User: The target is a Spondin domain-containing protein from Gammaproteobacteria.

Target sequence: MKTGITLGAVIALSFAGVANAESHEAQYEVTVTNITKGVKFTPFIAAAHSAALSFFEIGESATDEIAQIAEGGNIAPMQTLLDGSAAVFGTASTGGLLMPGESVSFELTTPVYGVWWGKLSLAAMLLPTNDTFVSLNGVRLPRHGSVSYLADAYDAGSEPNDELCASVPGPTCGGEGYSPAVDGEGFVYPAPGTHGEGDLSVAQFGWSGPVAKVTITRLD

Starting minibinder: MNKKEKEKYKEKLKVYEQMLEEYKEFYKELKKEVKENPSKEAIEEFKEFLENFPVFLEDFEELLKEGL

Computed backbone of the complex, before any changes:
């Protein structure tokens, strides 16, 4: 209605390698807060995408990309997969560890029509764990304003949950991350939390319920 | 295009065709809402939807050009 010249201008700008993205793009700020008392999150990988993409299916085998995140916090394979996917509108990642109680923010941009289909997926590893990851898997982006989700932890089922430091990477343990020879349950399932078998303390590293709060705000 | 490029093009085309089908369903829902309950909010939502569709068509047209 306020954009009576926009259709012609939009077409011309699109063909001219559009430098004016505001009428053609939607912008989002995503804020992830670690709501655990003791676990850390590795860097996140996130995607805005159509319904044709899913990071995982509960009860199915994890992909190598999810397993590498869950076992070692390695988001590079997932970034490569997302960059090659026709269903992906945009990606973002974070750096460093996200400590208990801390927040990290990043931006995503989609085509403006992505507000109708747009899903958000994100994933990072929980440390110290064998193969536990935090994720939102295909949640809706808000058409207006803000929405918040509680993100659960999932077990990739790609490594035994022995809770031994030799098998747990990161600053607490420094053990092995990714293991190509999978000996786990063979499917993705909701993570039961640290249970105190092996080297890890339930009092220090246990959790119950969701592990992160994720707030998504449309900025434009 | 080589065989790998052709298969990737077909995947992209499928994604856009699926989005177009979903767009048609959104259109029906929003049109129905405005016809039955023409609130300011419903009319603005439908207007925004119609304004966004040309941008989708531009991206779809660019995909078709990749096949030429």
């Amino acid at each position: 209605m306020k954009t009576g010249i926009t259709l012609g201008a939009v077409i011309a700008l699109s063909f001219a390698g559009v430098a004016n993205a505001e009428s053609h793009e939607a912008q989002y700020e995503v804020t992830v807060t670690n709501i655990t008392k003791g676990v850390k999150f590795t860097p996140f990988i996130a995607a805005a995408h159509s319904a044709a993409l899913s990071f995982f299916e509960i009860g199915e085998s994890a992909t190598d990309e999810i397993a590498q995140i869950a076992e070692g916090g390695n988001i590079a394979p997932m970034q490569t997969l997302l960059d090659g996917s026709a269903a992906v509108f945009g990606t973002a990642s974070t750096g460093g560890l996200l400590m208990p109680g801390e927040s990290v923010s990043f931006e995503l941009t989609t085509p403006v029509y992505g507000v109708w289909w747009g899903k958000l997926s994100l994933a990072a590893m929980l440390l110290p764990t064998n193969d536990t990851f935090v994720s939102l898997n295909g949640v809706r982006l808000p058409r207006h304003g803000s929405v918040s989700y509680l993100a659960d932890a999932y077990d990739a089922g790609s490594e035994p949950n022995d809770e031994l430091c030799a098998s747990v990477p990161g600053p607490t343990c420094g053990g092995e991350g990714y293991s190509p020879a999978v000996d786990g349950e063979g499917f993705v399932y909701p993570a039961p939390g640290t249970h105190g078998e092996g080297d890890l303390s339930v009092a220090q590293f246990g959790w119950s319920g969701p592990v992160a709060k994720v707030t998504i705000t449309r900025l434009d | 295009m080589n065989k790998k490029e052709k298969e990737k093009y077909k995947e992209k085309l499928k994604v856009y065709e699926q989005m177009l089908e979903e767009y048609k369903e959104f259109y029906k829902e929003l049109k129905k809402e405005v016809k039955e309950n023409p609130s300011k909010e419903a009319i603005e939502e439908f207007k925004e939807f119609l304004e966004n569709f040309p941008v989708f068509l531009e991206d779809f047209e660019e995909l078709l050009k990749e096949g030429l």

Every structure and binding effect discussed here is predicted by computation rather than measured.

What happens when the binder changes Lys8 to Leu and Lys47 to Leu?

Reply: Predicted binding is essentially unchanged, so the starting design remains the template, the best design so far on which each variant is built. Lys8, in the binder's first helix, hydrogen bonds to the backbone of target Gly84, which leucine only grazes. Position 47, in the second helix, has no stable contact either way. Binder Met19 also loses a backbone hydrogen bond to target Trp117, so neither bond appears essential.

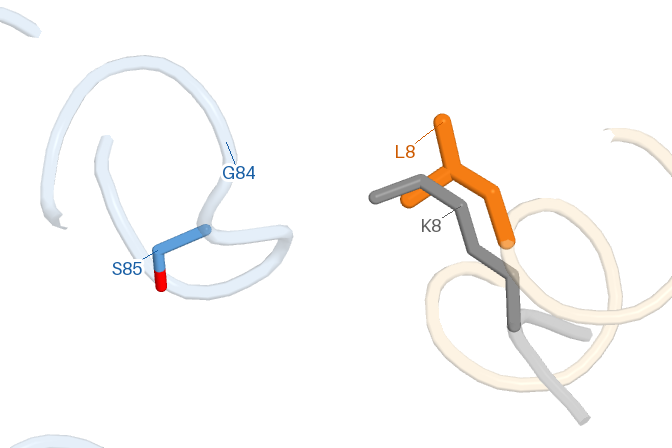
Lys8 to Leu beside target Gly84 and Ser85, with the old side chain gray, the new one orange and target residues blue. Each close-up shows one of several predicted models, with close polar atoms joined by dashes; the text counts only contacts that most of the models share.

User: What about Val15 to Phe with Glu48 to Val?

Reply: Predicted affinity is lower, and the template stays. Val15 rests against target Ala86 and Ala87, whereas the larger phenylalanine meets Ser50, Ala87 and Phe89. Valine at 48 gives up a salt bridge to target Arg218. The binder shifts, and its Met19 trades target Ser50 for Tyr113. The ring may crowd this patch, but the two changes cannot be judged separately.

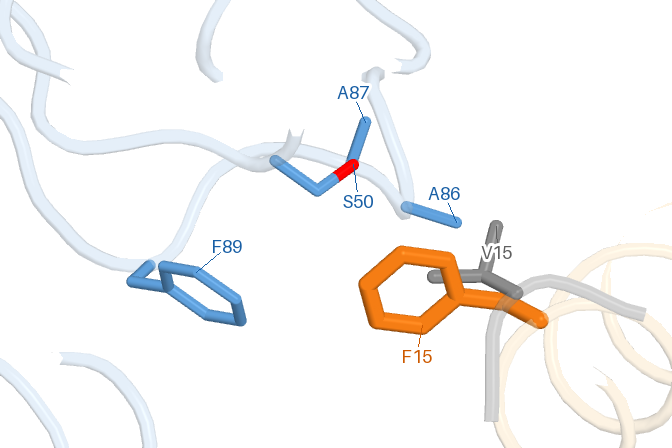
Val15 to Phe with target Ser50, Ala86, Ala87 and Phe89.

User: How do Met19 to Val and Phe26 to Asp fare?

Reply: This variant is predicted to bind more weakly and is set aside. Met19 spans target Ser50, Phe89 and Trp117, but the shorter valine reaches only Trp117. Further along the first helix, aspartate loses the packing of Phe26 against target Trp116, and binder Phe56 also comes off Trp117. Poorer coverage of these aromatic residues is a likely cause, though either change could be responsible.

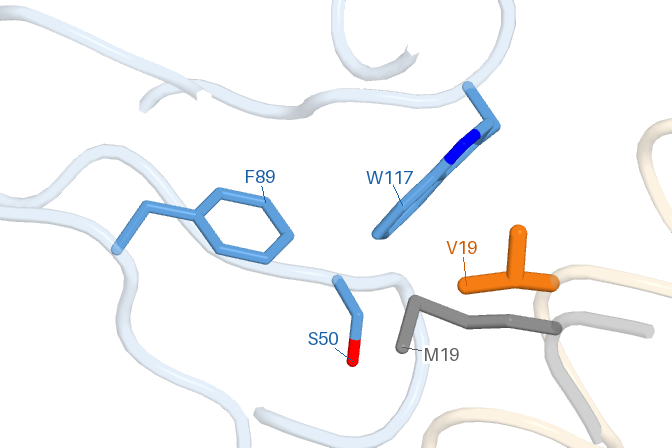
Met19 to Val with target Ser50, Phe89 and Trp117.

User: What does Glu48 to Gln do alone?

Reply: It leaves predicted affinity about the same, and the template keeps glutamate. The neutral amide loses the salt bridge to target Arg218 and only brushes Trp116 and His144, while binder Val15 picks up target Ala52. The salt bridge seems dispensable.

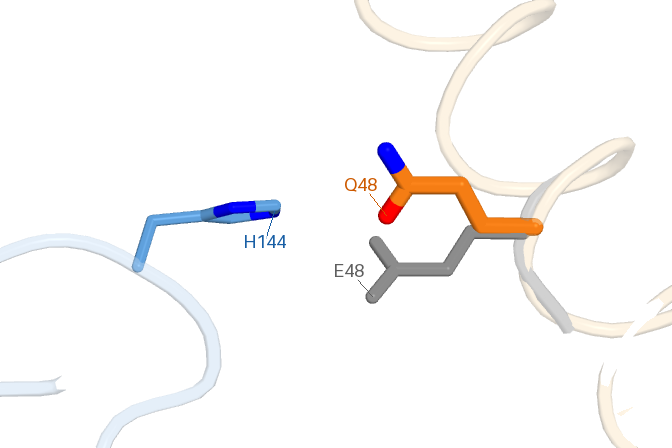
Glu48 to Gln near target His144, with the old binder overlaid on the new pose.

User: And Glu62 to Ala?

Reply: Predicted binding is unchanged, so alanine is not adopted. Neither side chain at this second-helix position holds a contact with the target. Binder Met19 loses its backbone hydrogen bond to target Trp117, and binder Phe56 its packing there, at no evident cost.

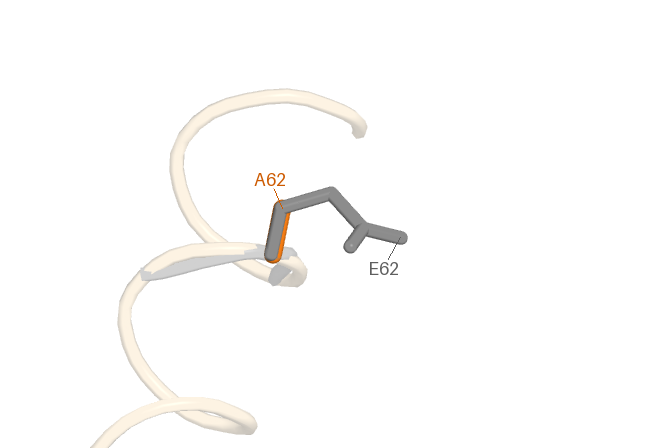
Glu62 to Ala, with the old binder overlaid on the new pose and no target residue close enough to draw.

User: Does Glu58 to Lys make a difference?

Reply: The variant is about level by the score, and the template stands. Glu58 only skims target His24, and lysine finds no lasting partner. Charge probably matters little at this edge of the interface.

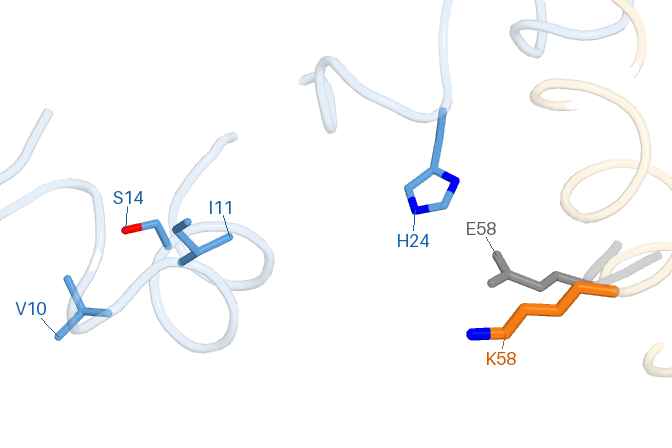
Glu58 to Lys with target Val10, Ile11, Ser14 and His24.

User: What comes of Lys12 to Val with Asp59 to Tyr?

Reply: The pair is predicted to weaken binding and is dropped. Valine loses most of the contact Lys12 makes with target Ala86. In the second helix, Asp59 both packs against and hydrogen bonds to target Tyr113; tyrosine keeps the packing but bonds to the Ala86 backbone instead. Binder Asn52 also leaves target Val112 and Tyr113. The new bond may not repay these losses, though neither change is isolated.

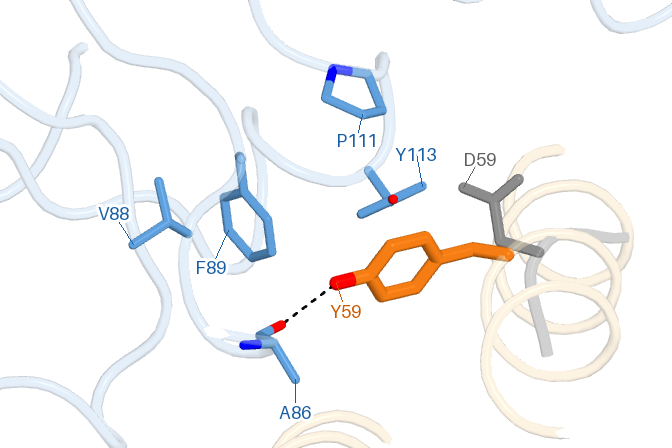
Asp59 to Tyr with target Ala86, Val88, Phe89, Pro111 and Tyr113.

User: How about Phe49 to Leu and Asp59 to Val?

Reply: Predicted binding is reduced, so neither is kept. Leucine still lies against target Trp116, although it offers no aromatic face. Valine touches target Tyr113, as binder Met19 now does, but its side chain cannot hydrogen bond. The missing bond, the missing ring or both could account for the decline.

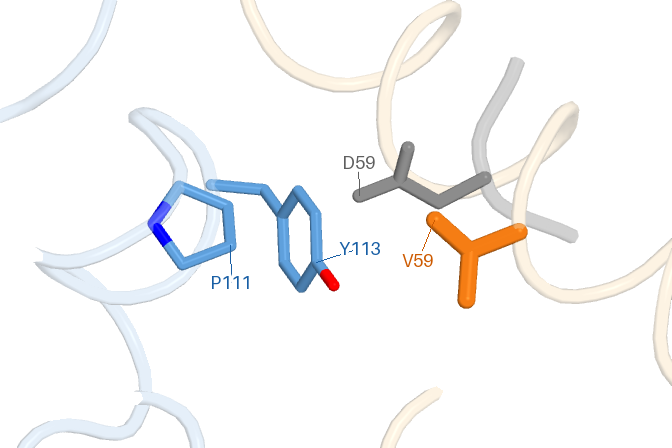
Asp59 to Val with target Pro111 and Tyr113.

User: Where do Glu22 to Asp and Lys47 to Ile lead?

Reply: Predicted affinity holds roughly steady, and the template is retained. Glu22, in the first helix, leans on target Trp117 and hydrogen bonds to it. Aspartate, one carbon shorter, does neither, while position 47 again has no partner. These Glu22 contacts appear to contribute little.

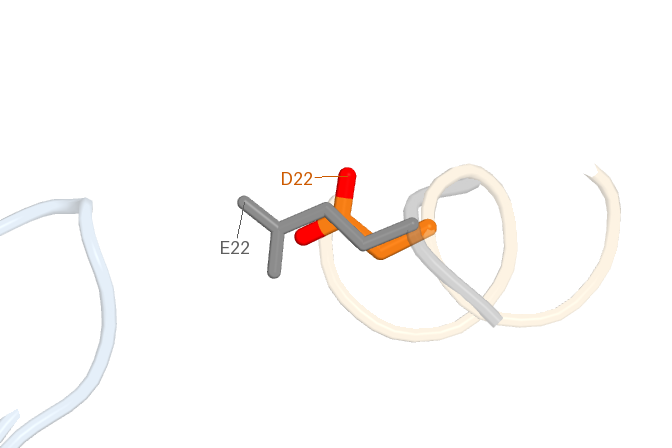
Glu22 to Asp, with the old binder overlaid on the new pose and no target residue near enough to show.

User: What is the effect of Glu45 to Leu?

Reply: It is inferior by the score, and Glu45 stays. From the second helix, this glutamate lies against target Trp116, forms a salt bridge with Arg143 and hydrogen bonds to His144. Leucine contacts Trp116 and Arg143 but makes neither polar interaction, suggesting that a hydrocarbon side chain suits this polar loop poorly.

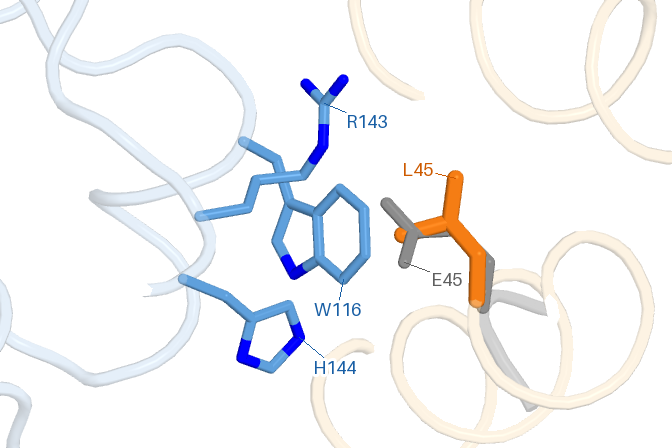
Glu45 to Leu with target Trp116, Arg143 and His144.

User: And Glu45 to Gln?

Reply: Predicted binding is about the same, so the template keeps glutamate. Glutamine stays against target Trp116 but also lacks the salt bridge to Arg143 and the hydrogen bond to His144. Losing those bonds therefore cannot alone explain the leucine result. Polarity may matter more than charge here.

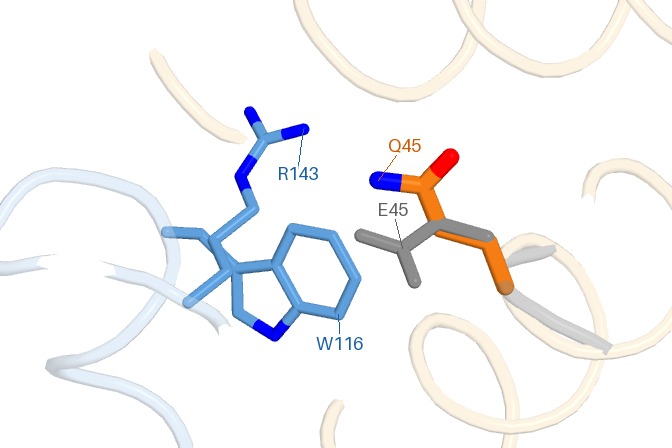
Glu45 to Gln with target Trp116 and Arg143, the old binder overlaid on the new pose.

User: What does Lys8 to Ala do?

Reply: It has no clear effect on predicted affinity and is not carried forward. Alanine gives up the hydrogen bond to the backbone of target Gly84 and finds nothing in its place. Together with the earlier leucine, this suggests that position 8 is peripheral.

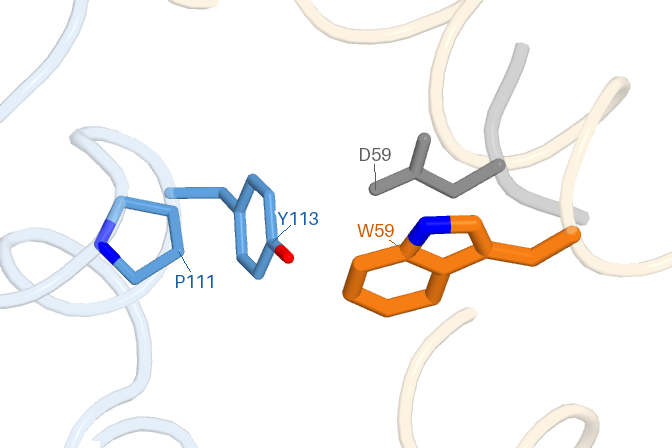
Asp59 to Trp with target Pro111 and Tyr113.

User: How does Phe49 to Ile with Asp59 to Trp, the variant just before Lys8 to Ala, compare with the same template?

Reply: Predicted affinity is far lower, and both changes are discarded. In the template, Phe49 rests on target Trp116 and Asp59 bonds to target Tyr113. The variant cannot be placed reliably on the target, so there are no new contacts to explain the drop or to divide the blame.

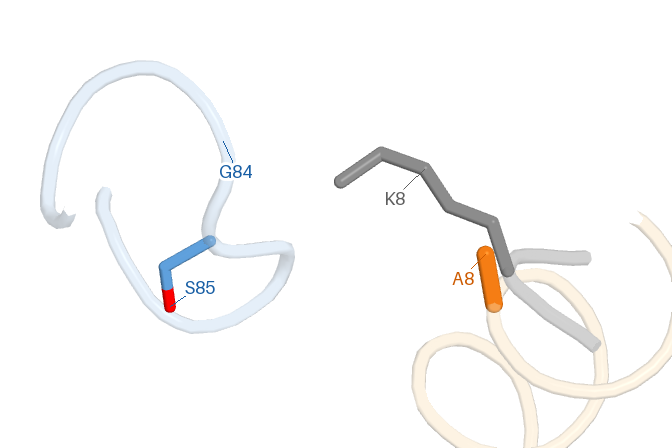
Lys8 to Ala beside target Gly84 and Ser85.

User: What happens with Asn52 to Asp?

Reply: This variant is predicted to bind more tightly and becomes the template. Asn52, in the second helix, sits against target Val112 and Tyr113. Aspartate keeps Val112 but exchanges Tyr113 for Trp116, with which it also forms a hydrogen bond. A carboxylate is a good acceptor for a tryptophan's ring NH, which may explain the gain. It comes despite the loss of binder Glu48's salt bridge to target Arg218 and binder Met19's backbone bond to target Trp117.

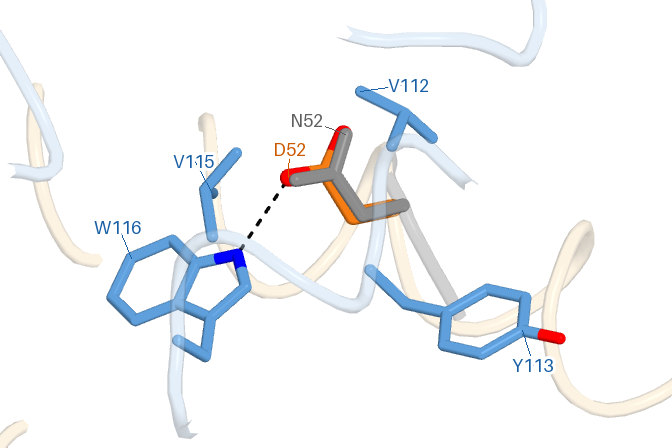
Asn52 to Asp with target Val112, Tyr113, Val115 and Trp116.

User: What about Gln18 to Gly with Glu48 to Gln?

Reply: Predicted binding is improved, and both join Asp52 in the template. Glycine removes the first-helix contact between Gln18 and target Ala52. Glu48, which now hydrogen bonds to target His144, gives way to a glutamine lying against Trp116, and binder Glu45 gains packing with His144. Extra coverage of Trp116 may help, but Glu48 to Gln was neutral on the earlier template, so neither change can take the credit alone.

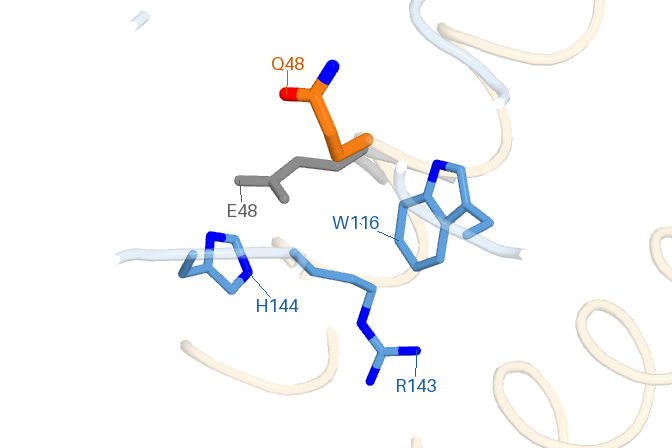
Glu48 to Gln with target Trp116, Arg143 and His144.

User: How does Asp59 to Leu fare?

Reply: It is predicted to bind far more weakly, so Asp59 stays. Leucine is similar in shape and still touches target Tyr113, but the hydrogen bond is gone, and a new contact from binder Met19 to Tyr113 does not compensate. This single change points to that bond as important, consistent with the decline in every variant that replaces Asp59.

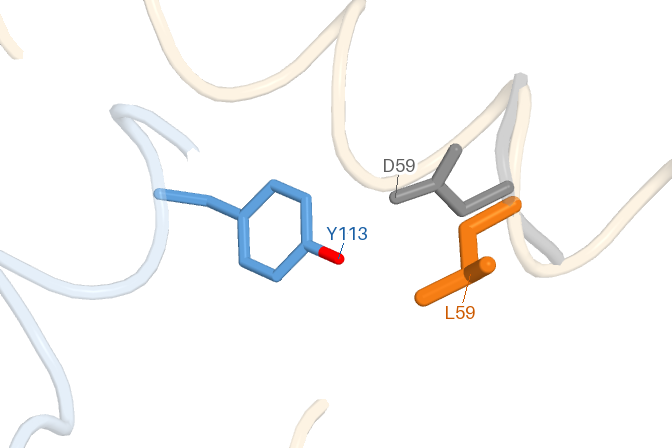
Asp59 to Leu with target Tyr113, the old binder overlaid on the new pose.

User: And Val15 to Met with Val55 to Phe?

Reply: Predicted binding is greatly reduced, and the template keeps both valines. Position 15 still meets target Ala86 and Ala87, and position 55, in the second helix, still meets target His24, Val112 and Tyr113. However, the binder moves, with its Met19 leaving target Ser50 and its Glu45 losing packing against target His144. The added bulk of one or both may prevent the helices from seating well.

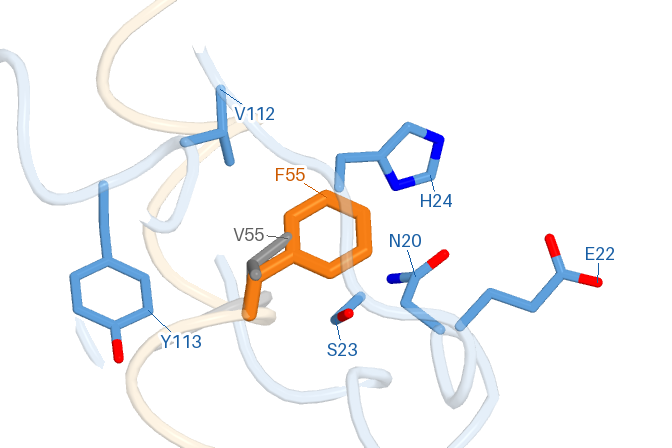
Val55 to Phe with target residues including His24, Val112 and Tyr113, the old binder overlaid on the new pose.

User: What comes of Met19 to Gln and Tyr23 to Ala?

Reply: Predicted affinity is higher, and this variant becomes the template. Glutamine preserves methionine's reach across target Ser50, Phe89 and Trp117 and adds a hydrogen bond to Trp117. One turn along the first helix, alanine still touches Trp117 without the tyrosine ring. The new bond, the extra room or both may help; the changes are not tested apart.

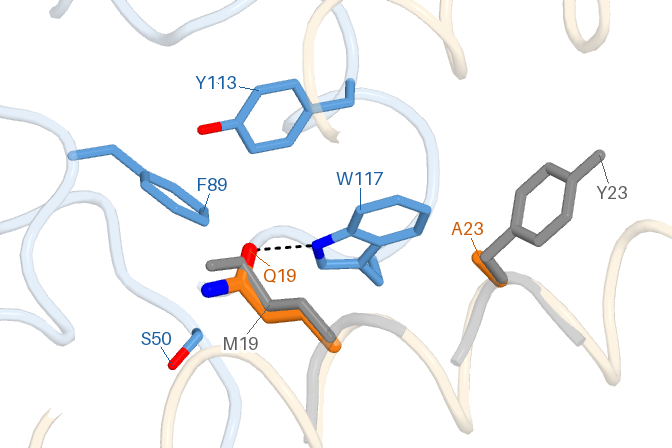
Met19 to Gln and Tyr23 to Ala with target Ser50, Phe89, Tyr113 and Trp117.

User: Which design is best overall, and what does this target want from a binder?

Reply: The current template is best, far superior to the start by the score and with a confidently predicted interface. It carries Gln18 to Gly, Met19 to Gln, Tyr23 to Ala, Glu48 to Gln and Asn52 to Asp.

Final sequence: MNKKEKEKYKEKLKVYEGQLEEAKEFYKELKKEVKENPSKEAIEEFKQFLEDFPVFLEDFEELLKEGL

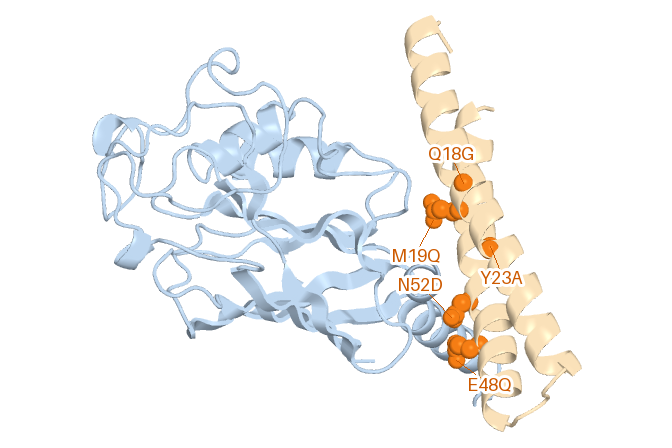
The final complex, with the target pale blue, the binder pale orange and side chains that differ from the start as orange spheres.

The predictions favor a binder that both covers and hydrogen bonds to target Tyr113, Trp116 and Trp117. The clearest preferences are for binder Asp59 facing Tyr113 and binder Asp52 facing Trp116. Target Trp117 is well served by binder Gln19 together with a small Ala23. Around these bonds, binder Phe26, Leu30, Gln48, Phe49 and Phe56 supply packing. Compact valines are favored at binder positions 15 and 55, as is a polar side chain at 45, beside target Arg143 and His144.

The predictions disfavor hydrophobic replacements for binder Asp59 or Glu45. On the less certain evidence of paired changes, they also disfavor extra bulk at 15 and 55, a short branched residue at 19, and removing the rings at 26 and 49.